Designing an antibody Fv against a Micromonospora acyl carrier protein

The target was an acyl carrier protein from Micromonospora, one of a family of small proteins that ferry growing acyl chains between enzymes. The site spanned several helices and their connecting loops, with exposed hydrophobic side chains set among acidic and basic ones.

Target sequence: MSATTWPAPFEAILRRYLAAVSTDEDVPAEPLVDLGLDSLRATALLTELEKEFGVDFGDEVLDPALFSSAGHMWTVVQGLMGDSSSRAPQ

Starting design: VH: QVQLVQSGAEVKKPGSSVKVSCKASGYTKKLTELSWVRQAPGQGLEYLGYIFHLIGAINYNDKFKGRVTITADKSTSTAYMELSSLRSEDTAVYYCAREMLSLSDKSRNVWGQGTMVTVSS VL: DVVMTQSPLSLPVTLGQPASISCRSSQSLLDIDGDNLLYWFQQRPGQSPRRLIYKASNLDSGVPDRFSGSGSGTDFTLKISRVEAEDVGVYYCMQRLQPPLTFGQGTKLEIK

Predicted structure:
């Protein structure tokens, strides 16, 4: 069985935006605003994830559910990686 | 290539309300944050509030004590700012501004043309 | 509220000469991730504001490279290496560290 966790690069980016999560705890399965995501920095988080994983957050995934948990956000990123990797130069 | 087009100038009496619209046109995908800023004649810029629908965040400048309401209609790509209980000192140009999510290292920031609101008896 | 103080408030400049505008904040704008949440805007006469610089030193898309931003913490500077006629207008700094977002008073740049 694969783990439900995300890869280290995703967690490293995410934790920079989650001020309420200490370095010695796992990221809780809670809405990211409840974990200290500053609304003024939410766009920067998405931009950083696009750059790191080579994905494009389209309008279909840009909705409140995207920020509902770290796990859901990773699921969206992972799904986009399957779609976009062959189109990168295009 | 996004443009924000605001509703036209308005003349209002003290005690009334005004509702200014801000419609995005052109490439409207990846619009995220929306802010409202005003500028009284000959004065600097003053923040009213913002809405970031992706996280359900709405923030208003407490200076206005609940007189500002910001809403958005995604189906028409139009946002609204309503200012109630108008006073003469609310005479200003009202701007909307939006952020765009981008693949580049830069986020884009786009401003509407401004809406003059004049409050006079 | 974070207070933003600009100097000078009026800046007459000869065409082709450099210009420098200072912005000071009442508290550090340095975020945990090492970014300074300070932004520069230009407002030409009769126009809407336009962002020039984001996060203290990064040029926005389409902004000429004669503009540059520098500084950290509480002290920031916007520079124009060679002023052109189109640079006439009012320049504002703004912080995004915490709500409410606040602007400096503006610096009016004029050609003398």
């Amino acid at each position: 069985m694969s783990a439900t966790t995300w890869p280290a690069p995703f967690e490293a980016i995410l934790r920079r935006y989650l001020a309420a999560v200490s370095t010695d705890e796992d990221v809780p399965a809670e809405p990211l605003v409840d974990l200290g995501l500053d609304s003024l920095r939410a766009t920067a988080l998405l931009t950083e994830l696009e750059k790191e994983f080579g994905v494009d957050f389209g309008d279909e995934v840009l909705d409140p559910a995207l920020f509902s948990s770290a796990g859901h956000m990773w699921t969206v990123v992972q799904g986009l990686m399957g779609d976009s990797s062959s189109r990168a130069p295009q | 290539q996004v443009q924000l087009v605001q509703s036209g100038a308005e003349v209002k009496k003290p005690g009334s309300s005004v509702k200014v619209s801000c419609k995005a046109s052109g490439y409207t995908k990846k619009l995220t944050e929306l802010s409202w800023v005003r500028q009284a004649p000959g004065q600097g810029l003053e923040y009213l509030g913002y809405i970031f629908h992706l996280i359900g965040a709405i923030n208003y400048n407490d200076k206005f004590k609940g007189r500002v309401t910001i809403t958005a209609d995604k189906s028409t790509s139009t946002a609204y700012m309503e200012l109630s209980s108008l006073r003469s000192e609310d005479t200003a140009v009202y701007y909307c501004a939006r952020e765009m999510l981008s693949l580049s290292d830069k986020s884009r920031n786009v401003w509407g043309q401004g809406t003059m609101v004049t409050v006079s008896s | 509220d974070v207070v933003m103080t600009q100097s000078p408030l009026s800046l007459p400049v000869t065409l082709g000469q450099p210009a420098s505008i200072s912005c000071r904040s009442s508290q550090s704008l340095l975020d945990i991730d090492g970014d300074n949440l300070l932004y520069w805007f230009q407002q030409r006469p009769g126009q809407s504001p336009r962002r020039l610089i984001y996060k203290a030193s990064n040029l926005d898309s389409g902004v000429p490279d004669r503009f540059s931003g520098s500084g950290s913490g509480t002290d920031f500077t916007l520079k124009i290496s060679r002023v052109e006629a189109e640079d006439v207008g009012v320049y504002y700094c703004m912080q995004r560290l915490q709500p409410p977002l606040t602007f400096g008073q503006g610096t009016k740049l004029e050609i003398k």

All structures and binding outcomes here were computed by a structure prediction model, and none was measured. Numbering runs sequentially along each chain, and antibody residues are marked heavy or light.

Step 1 changed light aspartate 33 to asparagine, at a CDR-L1 position that only grazed target Arg16. Predicted binding was essentially unchanged, and the starting design remained the running best. The asparagine lay against Arg16 and hydrogen bonded to its backbone, but these contacts brought no clear benefit.

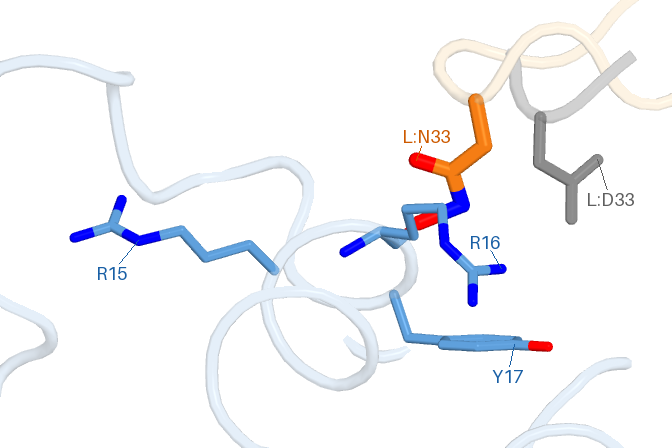
Light aspartate 33 to asparagine beside target Arg15, Arg16 and Tyr17, with the old side chain gray, the new one orange and target residues blue. Each close-up shows one of several predicted models, with close polar atoms joined by dashes; some don't hold up in repeat predictions, and the text doesn't count them.

Step 2 combined heavy glycine 56 to asparagine, heavy leucine 103 to asparagine, light aspartate 31 to glycine and light aspartate 33 to asparagine. Heavy Gly56 had no lasting contact, heavy Leu103 rested on target Asp56, light Asp31 formed a salt bridge with target Arg41, and light Asp33 grazed target Arg16. The variant ranked better and became the running best.

Heavy Asn103 hydrogen bonded to the backbone of target Val55 and light Asn33 leaned on target Arg16, while heavy Asn56 and light Gly31 made no persistent contact. Target Arg41 lost its salt bridge but gained a hydrogen bond from the backbone of light Leu97. Shedding two negative charges may have suited this acidic protein, though no single substitution could be credited.

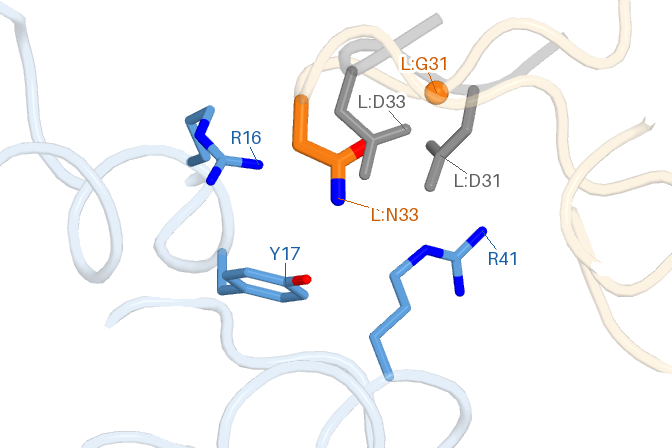
Light aspartate 33 to asparagine and aspartate 31 to glycine, with target Arg16, Tyr17 and Arg41.

Step 3 changed light leucine 37 to lysine in CDR-L1, where the leucine brushed target Arg41. Predicted binding was reduced, and the leucine stayed. The lysine found no stable partner, and heavy Lys30 lost contact with target Leu62. A positive charge near an arginine was plausibly unwelcome.

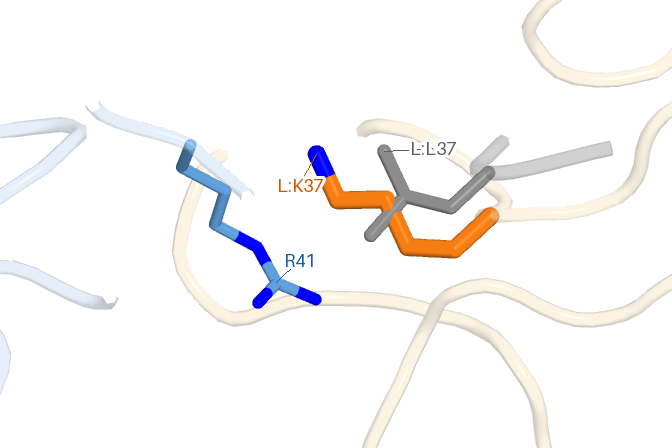
Light leucine 37 to lysine, with target Arg41.

Step 4 changed light isoleucine 32 to valine, shortening a CDR-L1 side chain that sat against target Ala19. The variant ranked about level with the running best and was not kept. The valine only skimmed target Arg16, and heavy Lys30 again left target Leu62, suggesting that neither lost contact mattered much.

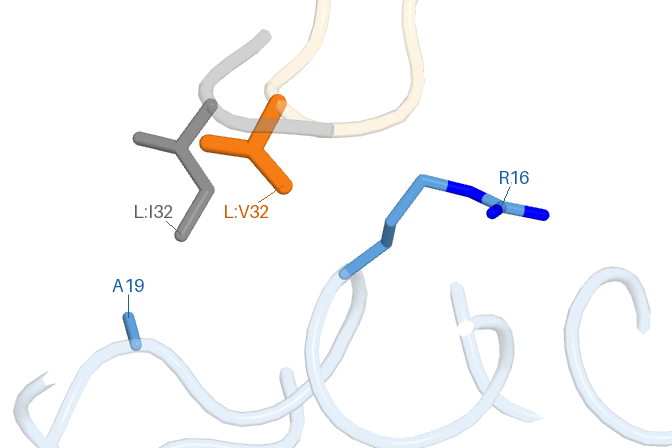
Light isoleucine 32 to valine, with target Arg16 and Ala19.

Step 5 changed heavy serine 102 to histidine in CDR-H3, where the serine just reached target Glu50. Predicted binding was about the same, so the serine remained. The larger ring made only glancing contact with target Thr43, Thr47 and Glu50, probably burying too little surface to count.

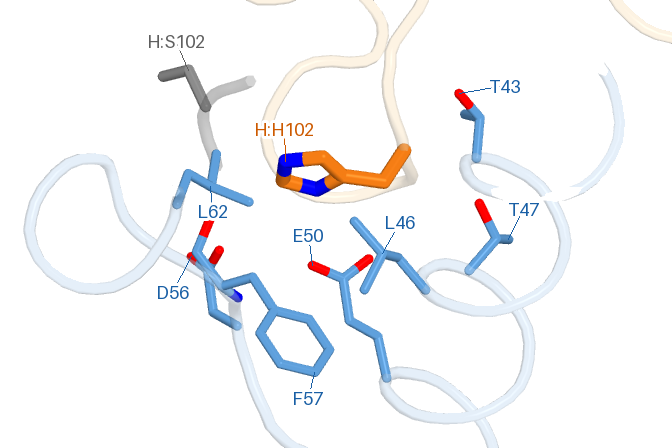
Heavy serine 102 to histidine near target Thr43, Thr47 and Glu50, with the old binder laid onto the new pose.

Step 6 brought together heavy leucine 54 to glutamate, light asparagine 33 to methionine, light leucine 97 to phenylalanine and light leucine 101 to methionine. Heavy Leu54, in CDR-H2, nestled against target Leu62, Asp63 and Phe67, while the three light residues touched target Arg16, Arg41 and Leu40, respectively. The variant was expected to be a far weaker binder and was dropped. It could not be placed reliably on the target, so its contacts were unknown. A carboxylate beside hydrophobic residues and an aspartate was a reasonable suspect, but any of the four substitutions could have contributed.

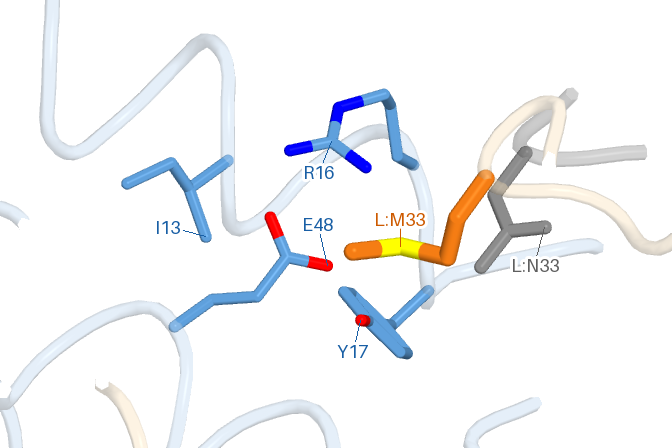
Light asparagine 33 to methionine near target Ile13, Arg16, Tyr17 and Glu48, with the variant laid onto the earlier pose.

Step 7 changed heavy asparagine 103 to leucine, restoring the original CDR-H3 residue where the amide had bonded to the backbone of target Val55. Predicted binding was effectively unchanged, and the asparagine was retained. The leucine lightly touched target Glu50 and Val55, while heavy Lys29 replaced heavy Lys30 against target Leu62. That backbone bond was therefore unlikely to explain the gain in step 2.

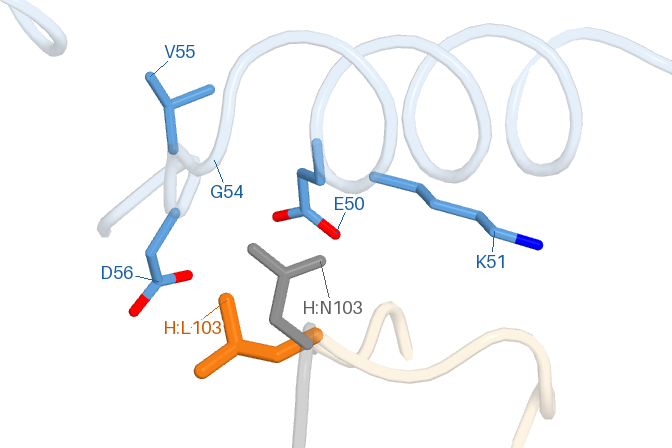
Heavy asparagine 103 to leucine, with target Glu50, Val55 and Asp56.

Step 8 changed heavy leucine 54 to arginine, at the contact with target Leu62, Asp63 and Phe67. This substitution alone was predicted to diminish binding sharply, and it was discarded. No dependable binding geometry emerged. Even with Asp63 nearby as a possible partner, the largely hydrophobic patch seemed unable to accommodate a long, charged side chain.

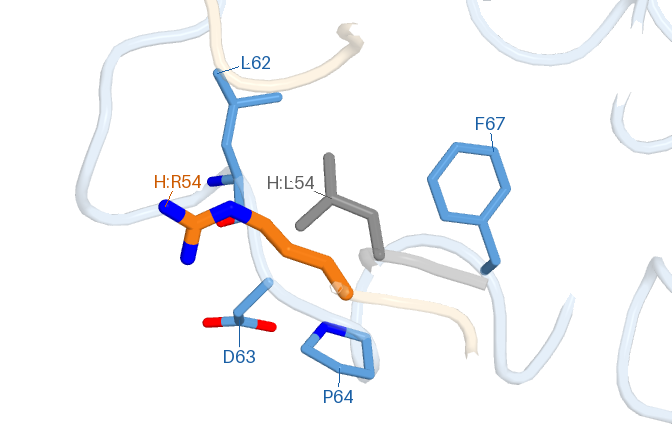
Heavy leucine 54 to arginine near target Leu62, Asp63, Pro64 and Phe67, with the variant laid onto the earlier pose.

Step 9 changed heavy threonine 32 to valine in CDR-H1, where the threonine hydrogen bonded to target Thr43. Predicted binding was improved, making this the running best. The valine, similar in shape but with a methyl for the hydroxyl, packed against Thr43, and heavy Glu33 supplied a hydrogen bond instead. Heavy Thr28 also bonded to target Asp59 and heavy Lys29 reached target Leu62, although heavy Ile55 left target Ser39. The benefit may have come from the whole loop seating better.

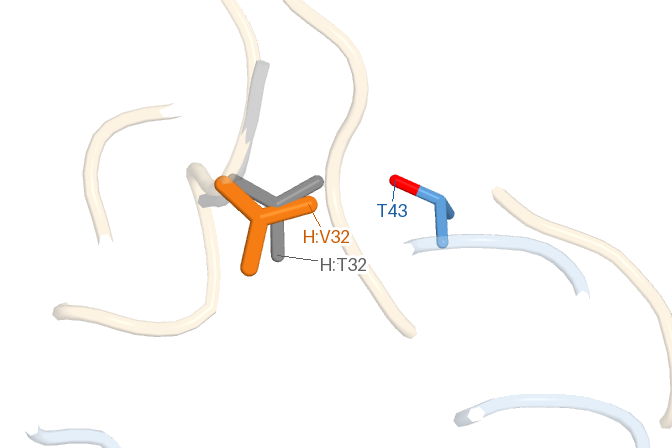
Heavy threonine 32 to valine, with target Thr43.

Step 10 made four heavy substitutions: lysine 29 to tyrosine, tyrosine 50 to serine, leucine 54 to lysine and serine 102 to tyrosine. Heavy Lys29 had engaged target Asp59 and Leu62, and heavy Tyr50 target Ser39 and Leu40. Heavy Leu54 occupied its hydrophobic patch, and heavy Ser102 grazed target Glu50. The combination ranked far worse and was set aside.

Neither new tyrosine held a contact, heavy Ser50 scarcely reached target Ser39, and heavy Lys54 formed a salt bridge with target Asp59 in place of the leucine's packing. Lost packing at several positions probably outweighed the new ion pair.

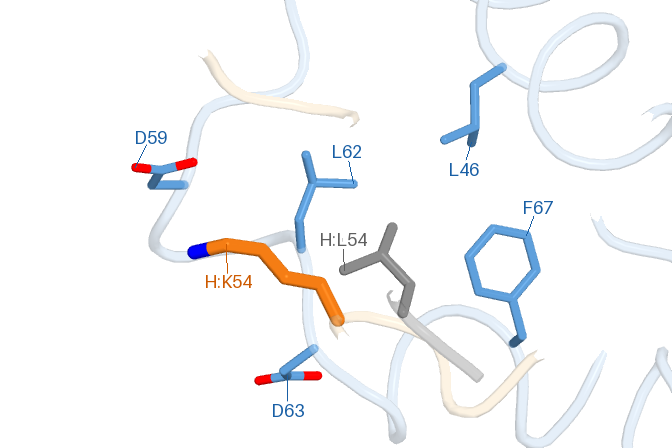
Heavy leucine 54 to lysine, with target Asp59, Leu62, Asp63 and Phe67.

Step 11 changed heavy lysine 29 to serine. This CDR-H1 lysine lay along target Asp59 and Leu62, with its backbone hydrogen bonded to Asp59. The result was expected to be a weaker binder and was not kept. The serine made no lasting contact, and although its neighbors gained some, the salt bridge from heavy Lys30 to target Asp56 and the bond from heavy Glu33 to target Thr43 disappeared. The long lysine may have helped position the loop against this acidic stretch.

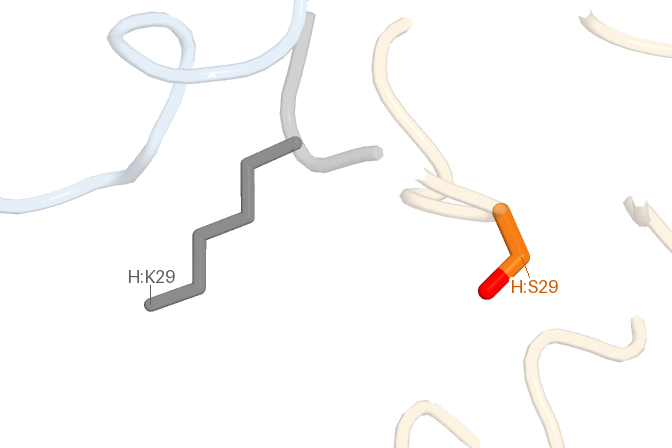
Heavy lysine 29 to serine, with the old binder laid onto the new pose and no target residue close enough to draw.

Step 12 changed heavy tyrosine 50 to lysine in CDR-H2. The tyrosine covered target Ser39 and Leu40 and hydrogen bonded to their backbone. Predicted binding was reduced, so the tyrosine stayed. The lysine kept only the Leu40 contact, and a new bond from light Asn33 to target Glu48 did not compensate. A flexible chain apparently could not replace both ring and hydroxyl.

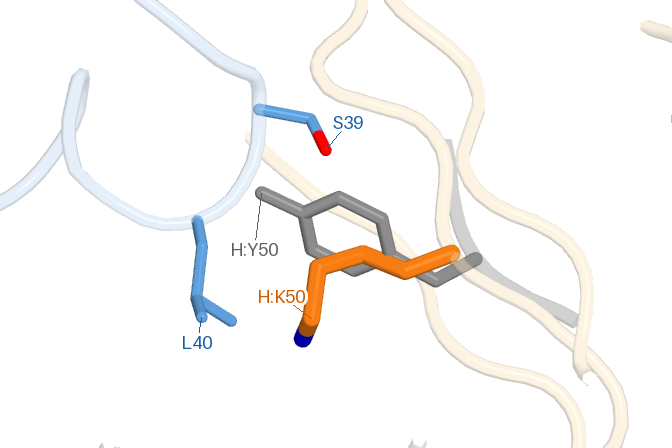
Heavy tyrosine 50 to lysine, with target Ser39 and Leu40.

Step 13 combined heavy lysine 30 to tyrosine, heavy aspartate 105 to glutamate, light arginine 96 to histidine and light leucine 97 to arginine. The two heavy residues had formed salt bridges with target Asp56 and Lys51, respectively. In CDR-L3, light Arg96 lay on target Leu40 and bonded to its backbone, while light Leu97 brushed target Leu40 and Arg41. Predicted binding was greatly reduced, and the running best stood. With no trustworthy placement of the variant, there were no contacts to show which substitution was responsible.

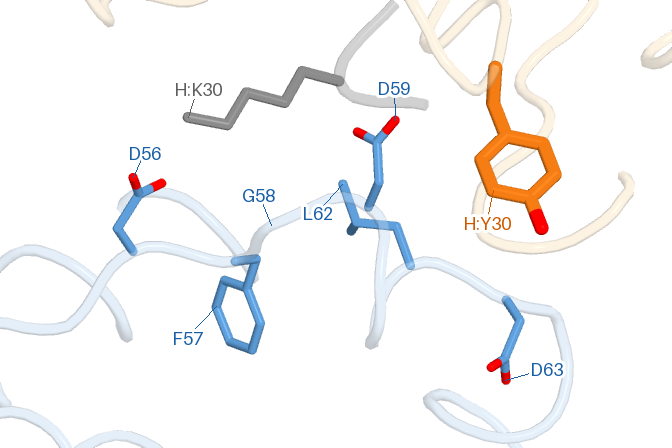
Heavy lysine 30 to tyrosine near target Asp56, Asp59 and Leu62, with the variant laid onto the earlier pose.

Step 14 changed heavy aspartate 105 to glutamine, at the CDR-H3 salt bridge with target Lys51. The substitution was predicted to boost binding and was carried into the running best. The glutamine lay against both Glu50 and Lys51 of the target, and a neutral amide may have suited these opposite charges better than a carboxylate that repelled one of them. Elsewhere, light Asn33 settled on target Arg16 and the backbone of light Arg96 bonded to target Arg41, while some packing on target Ser39 and Asp56 was lost and light Asp35 approached the like-charged target Glu48.

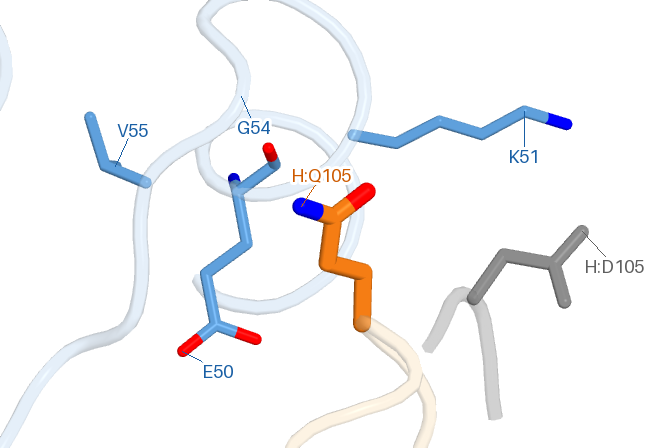
Heavy aspartate 105 to glutamine, with target Glu50, Lys51, Gly54 and Val55.

Step 15 changed heavy leucine 54 to tryptophan, where the leucine still rested on target Leu62, Asp63 and Phe67. The variant ranked far worse and was dropped. The indole touched target Ala42, Thr43, Leu46, Leu62 and Phe67, but the antibody shifted and heavy Lys29 lost its hold on target Asp59 and Leu62. Together with the charged replacements, this suggested that the patch selected for size as well as hydrophobicity.

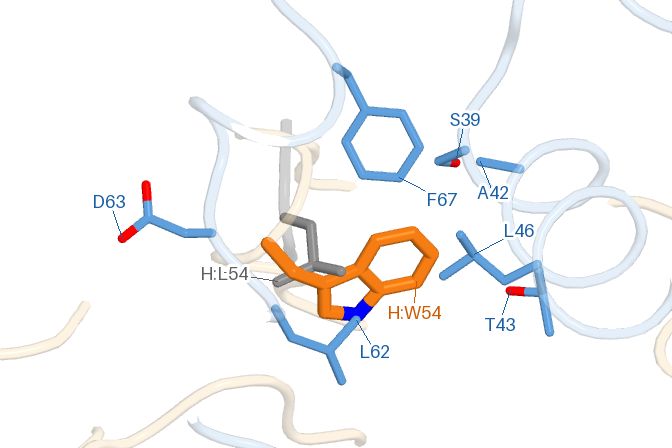
Heavy leucine 54 to tryptophan, with target Ala42, Thr43, Leu46, Leu62 and Phe67.

The best design overall came from step 14 and carried heavy Val32, Asn56, Asn103 and Gln105 with light Gly31 and Asn33. It was expected to be a far stronger binder than the start, though its interface was predicted with only moderate confidence.

Final design: VH: QVQLVQSGAEVKKPGSSVKVSCKASGYTKKLVELSWVRQAPGQGLEYLGYIFHLINAINYNDKFKGRVTITADKSTSTAYMELSSLRSEDTAVYYCAREMLSNSQKSRNVWGQGTMVTVSS VL: DVVMTQSPLSLPVTLGQPASISCRSSQSLLGINGDNLLYWFQQRPGQSPRRLIYKASNLDSGVPDRFSGSGSGTDFTLKISRVEAEDVGVYYCMQRLQPPLTFGQGTKLEIK

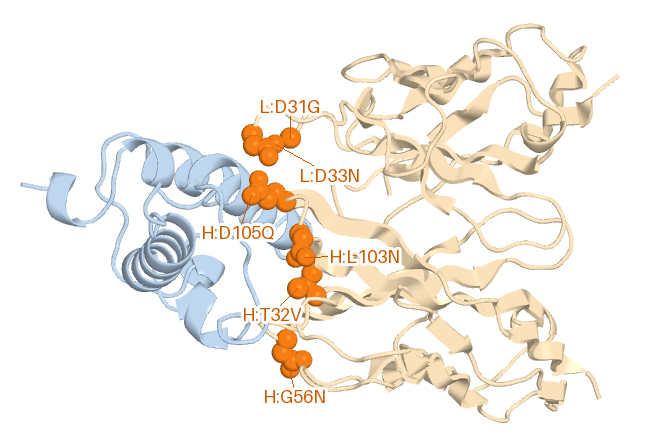
The whole final complex, with the target pale blue, the binder pale orange and side chains that differ from the start as orange spheres.

Against this target, the predictions favored a medium-sized aliphatic side chain at heavy 54, on target Leu62 and Phe67, and tyrosine at heavy 50, over target Ser39 and Leu40. Light Arg96, Pro99 and Leu101 also surrounded target Leu40, and heavy Leu101 covered target Leu46 and Leu62, though none was varied alone. The predictions further favored a long lysine at heavy 29 beside target Asp59, a small nonpolar valine at heavy 32 on target Thr43, and a neutral glutamine at heavy 105 facing target Glu50 and Lys51. They disfavored charge or extra bulk at heavy 54, lysine at heavy 50, a short side chain at heavy 29, and positive charge at light 37 near target Arg41.